Student: The target is a bacterial response regulator receiver domain, and the binder is a nanobody.

Target sequence: MASVLVVDDEFGITEVLDALLTDAGHHVRRAINGRQALELVHEQRPDLILLDMMMPIMDGPTTLKAIRSDPQSASTPVILMSSLPPDKVVKMVDQAFESILTKPFRAKDAIEAINTALTGSA

Starting nanobody: EVQLVESGGGLVQPGGSLTLSCAASGFTVSDAIMAWYRQAPGKKRELVAGIFYDGGTVYMDSVKGRFTISRDNAKNSVYLQMNSLRAEDTAVYYCAATMLENTSSTYWGQGTLVTVSS

Structure prediction before any mutation:
Amino acid sequence: MASVLVVDDEFGITEVLDALLTDAGHHVRRAINGRQALELVHEQRPDLILLDMMMPIMDGPTTLKAIRSDPQSASTPVILMSSLPPDKVVKMVDQAFESILTKPFRAKDAIEAINTALTGSA
Amino acid sequence: EVQLVESGGGLVQPGGSLTLSCAASGFTVSDAIMAWYRQAPGKKRELVAGIFYDGGTVYMDSVKGRFTISRDNAKNSVYLQMNSLRAEDTAVYYCAATMLENTSSTYWGQGTLVTVSS
């Protein structure tokens, strides 16, 4: 059981993904953009962040940079979510992340990526 | 061009069953996250059941074991089988689709009313 923050501006995906991860035993919070995500991280640091790349107001790359710049959250595992090919995604960010979930992804792949990220970080 | 048309709502007694249907056009249902939401009078819309891209399903706690979401790719349709209906299940039920596009959006059907009353 872990505290997971899901950051995606797509209501349909955040609602269903919340339900999926909650059924897997995680405690889930949701943000619809990077600014809201940072507010939630500041209120309580999550154990892991699922971060969409394409969002209005504050996008994924900008949000990841901010997360890594804050000592409170600098080491928090981040899994990126994107409809873009992974080789394009890695060119968009300069900061460390655990893995990329390429949309459309399987429910089990999301759960496995989270479990891998949580066991690989300390 | 995207259309979702719900059907199957109606009046049913407590303990009864209904099957809701959602016929989709303008996209392929397996390329989207498909979900059923409901909204009772004076209440927030809430997720009832969802079916993920790979067919994985989720349900709100109060309907687990009673409701089943399914997808028929040949008919490009999504269904909600509702069993053991209760008065608190009374609501307008909406089919929703979230597709992979630029700034992707959720598309909604018109809703179908389910009334559970003796």
């Amino acid at each position: 059981m872990a505290s997971v923050l899901v950051v995606d501006d797509e209501f349909g995906i955040t609602e269903v993904l919340d339900a999926l991860l909650t059924d897997a035993g995680h405690h889930v919070r949701r943000a619809i953009n990077g600014r809201q995500a940072l507010e939630l991280v500041h209120e309580q640091r999550p154990d892991l962040i699922l971060l969409d790349m394409m969002m209005p107001i504050m996008d994924g790359p900008t949000t990841l940079k901010a997360i890594r710049s804050d000592p409170q959250s600098a080491s928090t595992p981040v899994i990126l979510m994107s409809s873009l090919p992974p080789d394009k995604v890695v060119k968009m960010v300069d900061q460390a992340f655990e893995s990329i979930l390429t949309k459309p992804f399987r429910a089990k792949d999301a759960i496995e990526a989270i479990n891998t990220a949580l066991t690989g970080s300390a | 061009e995207v259309q979702l048309v719900e059907s199957g709502g109606g009046l049913v007694q407590p303990g009864g069953s209904l099957t809701l249907s959602c016929a989709a056009s303008g996209f392929t249902v397996s390329d989207a996250i498909m979900a059923w939401y409901r909204q009772a009078p004076g209440k927030k819309r809430e997720l009832v059941a969802g079916i993920f891209y790979d067919g994985g399903t989720v349900y709100m706690d109060s309907v687990k074991g009673r409701f089943t979401i399914s997808r028929d790719n040949a008919k490009n349709s999504v269904y909600l089988q509702m069993n053991s209906l209760r008065a608190e299940d009374t609501a307008v039920y909406y089919c929703a689709a979230t597709m992979l596009e630029n700034t992707s959006s959720t598309y909604w059907g018109q809703g179908t009313l389910v009334t559970v009353s003796s």

Where is the site?

Tutor: It spans a largely hydrophobic helical stretch of the target, including Phe11, Ile13 and Val16, and a loop running from Lys103 into a helix at Ala107. Numbering is sequential along each chain, with no antibody scheme. All structures and effects on binding here are computed, not measured.

Student: Each round alters the best design so far, the template. In CDR2, Asp54 lies against target Arg106 and hydrogen-bonds to the backbone of Ala107. Does D54Q weaken binding?

Tutor: Yes, predicted binding falls sharply, so Asp54 stays. The variant cannot be placed reliably on the target. Glutamine can still hydrogen-bond, which suggests that the missing negative charge matters.

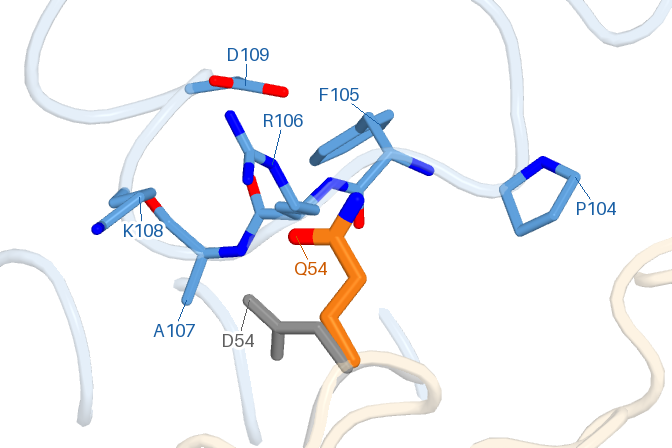
D54Q laid onto the template's pose, with the old side chain gray, the new one orange and target Pro104 through Asp109 blue. Dashes in these pictures mark polar contacts in a single prediction; the text counts only contacts that most of the models share.

Student: Nearby, the binder's Phe52 touches target Val16, Phe105 and Ala107. Is binding gained or reduced with F52S?

Tutor: Reduced, by prediction, and Phe52 is kept. No dependable pose emerges, but serine is probably too small and polar to cover that hydrophobic patch.

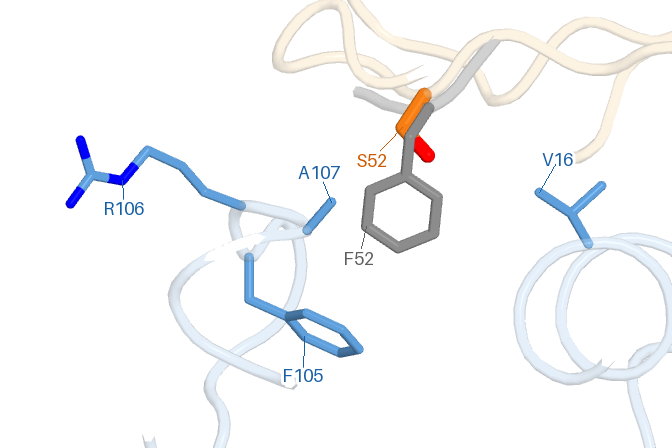
F52S laid onto the template's pose, beside target Val16, Phe105 and Ala107.

Student: Tyr53 in CDR2 rests on target Pro104. Does the Y53L variant bind more tightly than the template?

Tutor: Yes, it is predicted to bind far more tightly and becomes the template. Leu53 still meets Pro104. Elsewhere, binder Tyr37 and Asp54 gain hydrogen bonds to the target backbone at Gly12 and Lys108, respectively, and binder Met99 reaches target Ile13, while binder Ile33, Thr98 and Leu100 give up contacts. The smaller side chain may let the nanobody settle differently.

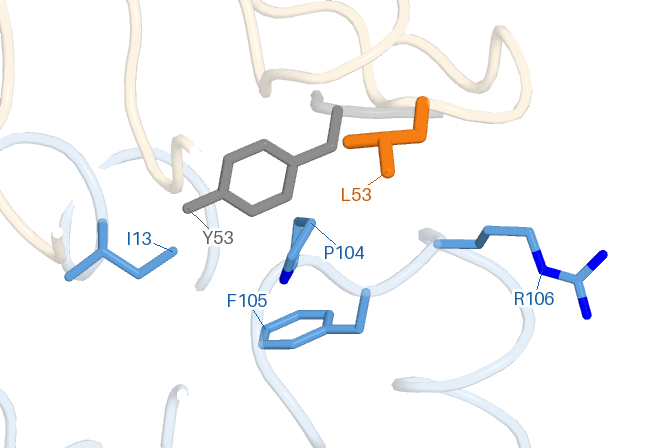
Y53L with target Ile13, Pro104, Phe105 and Arg106.

Student: Thr98 in CDR3 now touches target Ile13. In which direction does T98L push binding?

Tutor: Steeply upward in the prediction, so Leu98 joins the template. It contacts both Ile13 and Val16 of the target, whose hydrocarbon side chains probably suit leucine better than the shorter, polar threonine. Other contacts shift too: the backbone of binder Leu47 gains a hydrogen bond to target Glu15, and binder Ile33 leaves target Val16.

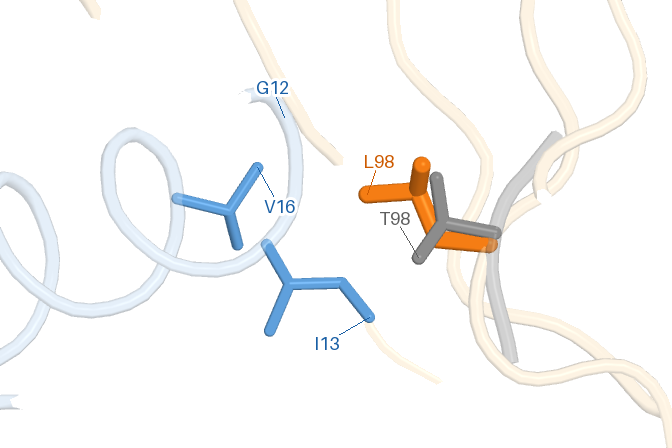
T98L with target Gly12, Ile13 and Val16.

Student: Ser105 in CDR3 only grazes target Glu10. Does S105G weaken binding?

Tutor: No, modelled binding looks unaffected, and the template stands. Glycine makes the same marginal contact, so the hydroxyl seems to add little.

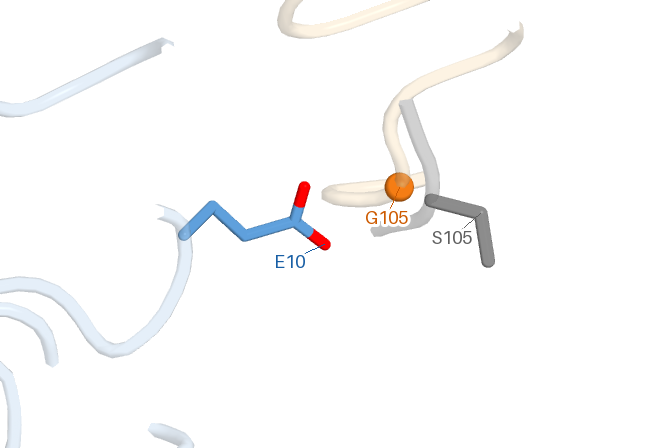
S105G with target Glu10.

Student: Met99 in CDR3 sits among target Ile13, Lys103, Pro104 and Phe105. Is binding gained or reduced with M99W?

Tutor: Predicted binding is reduced, so methionine stays. Tryptophan touches the same residues, leaving the drop unexplained by contacts alone. Its rigid rings may fit less comfortably than a flexible chain.

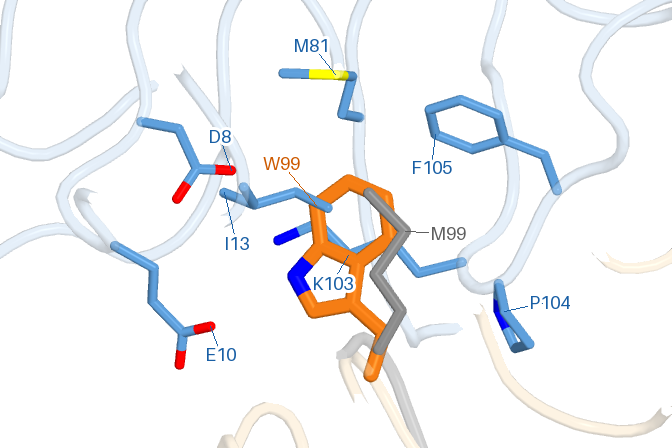
M99W with surrounding target residues, including Ile13, Lys103, Pro104 and Phe105.

Student: Does M99L, at that same spot, give tighter binding than the template?

Tutor: No, computed binding is weaker, and the change is dropped. Leu99 has no lasting contact with the target, although binder Phe52 picks up target Phe105. With tryptophan also worse, the position seems to favor methionine's slender reach.

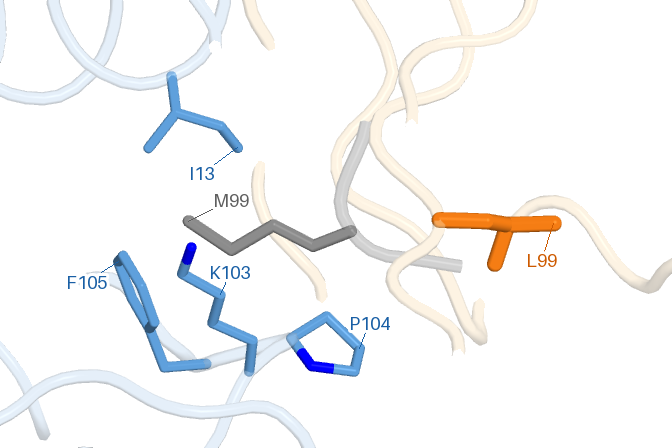
M99L with target Ile13, Lys103, Pro104 and Phe105.

Student: Back at binder Ser105, on the fringe of target Glu10, which way does S105N push binding?

Tutor: Nowhere; predicted binding stays put, as does the template. Asparagine also just brushes Glu10, apparently too lightly to matter.

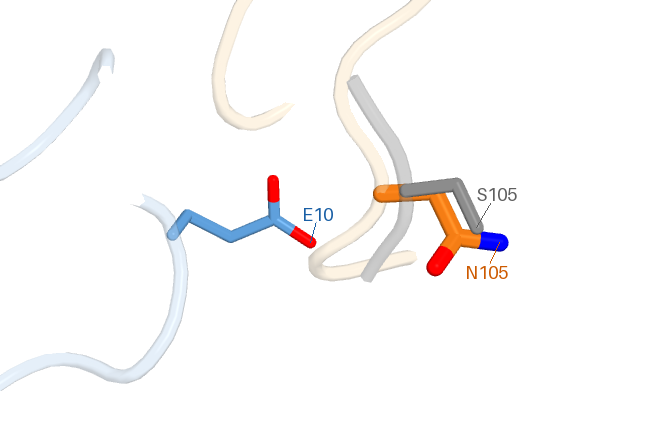
S105N with target Glu10.

Student: Gly56 in CDR2 has no consistent contact with the target. Does G56I weaken binding?

Tutor: No, it is predicted to strengthen it, and Ile56 enters the template. The new side chain rests on target Ala107, while binder Ile33 regains target Val16 and binder Phe52 reaches target Leu17. Isoleucine probably extends the hydrophobic face of CDR2 where glycine offers no side chain.

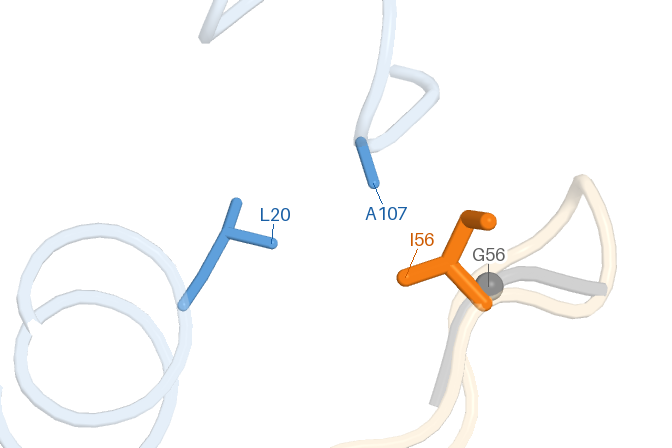
G56I with target Leu20 and Ala107.

Student: In this template, Ser104 of CDR3 only skims target Glu10. Is binding gained or reduced with S104H?

Tutor: Neither; the prediction is about the same, so serine remains. Histidine is just as peripheral. The binder's backbone gains a hydrogen bond from Thr106 to target Glu10 and loses one from Asn102 to target Ser83, possibly an even trade.

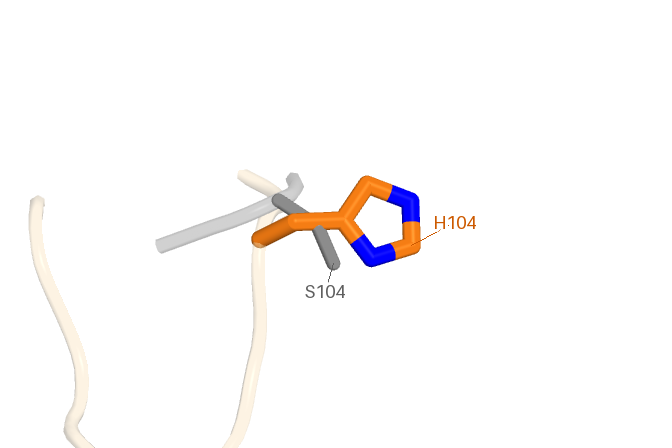
S104H, with no target residue near enough to draw.

Student: Binder Ser105 still grazes target Glu10. With Ile56 now in place, does the S105N variant bind more tightly than the template?

Tutor: No, expected binding is essentially unchanged, and serine is kept. Asparagine again makes only glancing contact with Glu10, consistent with a tolerant edge position.

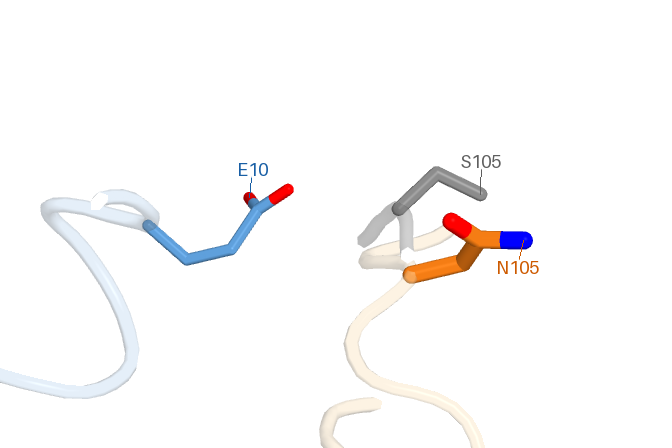
S105N beside target Glu10.

Student: Thr103 in CDR3 lightly touches target Ser83. In which direction does T103S push binding?

Tutor: Computed binding holds level, so the template stays. Ser103 makes no stable target contact, and binder Asn102 loses its backbone hydrogen bond to target Ser83, evidently at little cost.

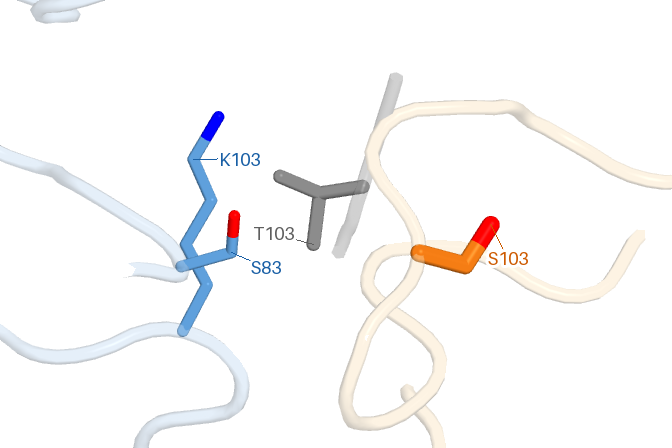
T103S with target Ser83 and Lys103.

Student: Binder Asp54 now lies against target Arg106 and Ala107, hydrogen-bonding to the backbone of Ala107 and Lys108. Does D54E weaken binding?

Tutor: No, it looks unaffected in the prediction, and Asp54 stays. Glutamate preserves all those contacts. The start of a helix exposes backbone NH groups that welcome a carboxylate, which may explain why glutamate serves while the similarly sized glutamine, on an earlier template, does not.

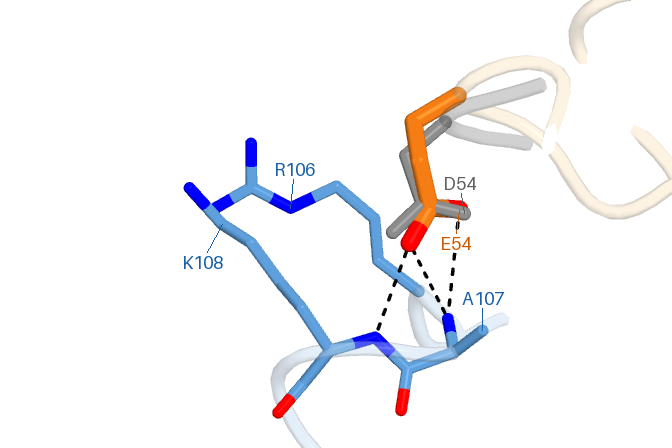
D54E with target Arg106, Ala107 and Lys108.

Student: Returning to binder Thr103 and its faint contact with target Ser83, is binding gained or reduced with T103F?

Tutor: Neither, as modelled, so threonine remains. The ring finds no steady partner, and binder Asn102 again loses its bond to target Ser83. Side-chain size seems to matter little here.

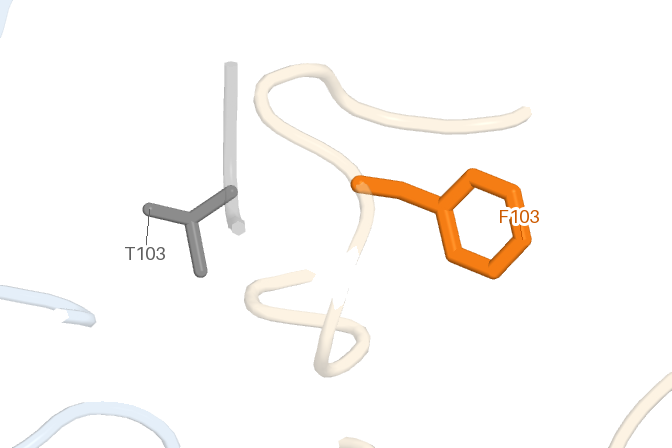
T103F, with the old binder laid onto the new pose and no target residue near enough to draw.

Student: D54W replaces the binder aspartate that holds the target backbone at Ala107 and Lys108. Does this variant bind more tightly than the template?

Tutor: No, predicted binding is far weaker, and Asp54 is retained. There is no trustworthy pose to read, but tryptophan removes the charge and probably crowds the start of the helix.

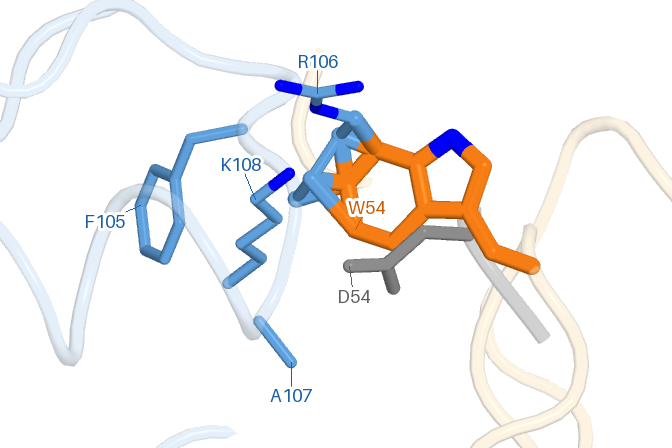
D54W with target Phe105, Arg106, Ala107 and Lys108.

Student: Asp31 in CDR1 just brushes target Pro104. Which way does D31T push binding?

Tutor: Neither way in the prediction, and the template is unchanged. Threonine is equally marginal against Pro104, so this charge appears dispensable.

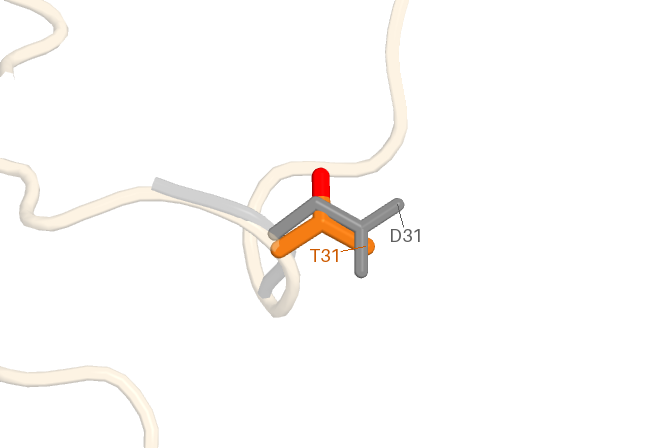
D31T, with no target residue near enough to draw.

Student: Which design comes out best overall?

Tutor: The one carrying Y53L, G56I and T98L, which is predicted to bind far better than the start, with a confidently modelled interface.

Its sequence: EVQLVESGGGLVQPGGSLTLSCAASGFTVSDAIMAWYRQAPGKKRELVAGIFLDGITVYMDSVKGRFTISRDNAKNSVYLQMNSLRAEDTAVYYCAALMLENTSSTYWGQGTLVTVSS

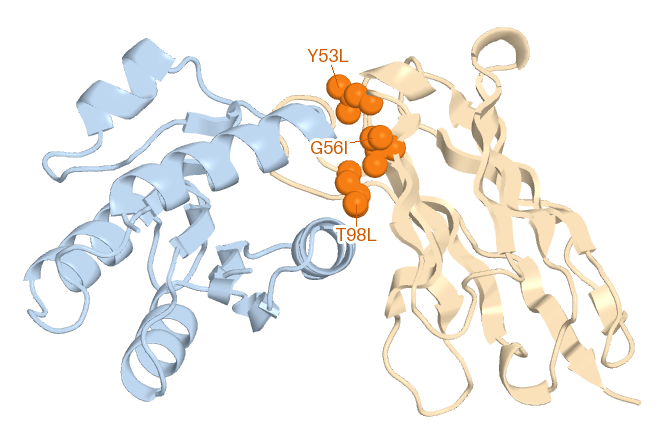
The whole final complex, with the target pale blue, the binder pale orange and the side chains changed by Y53L, G56I and T98L as orange spheres.

Student: So what does this target want from a binder?

Tutor: The predictions favor a hydrophobic face with an acidic anchor. The anchor is aspartate or glutamate at binder position 54, bonding to the target backbone at Ala107 and Lys108. Around it, CDR2 does best with aromatic Phe52 over target Val16, Leu17 and Leu20, and aliphatic Leu53 and Ile56 on target Pro104 and Ala107. CDR3 does best with Leu98 on target Ile13 and Val16, and flexible Met99 between Ile13 and the target loop. In the framework, Tyr37, Arg45 and Trp108 surround target Phe11, and Lys64 forms a salt bridge with target Asp23, though no round tests these.

The predictions argue against a neutral or bulky replacement for the binder's acid at 54, a small polar residue at 52, and tryptophan or leucine at 99. The changes tried at its peripheral positions 31, 103, 104 and 105 make little predicted difference.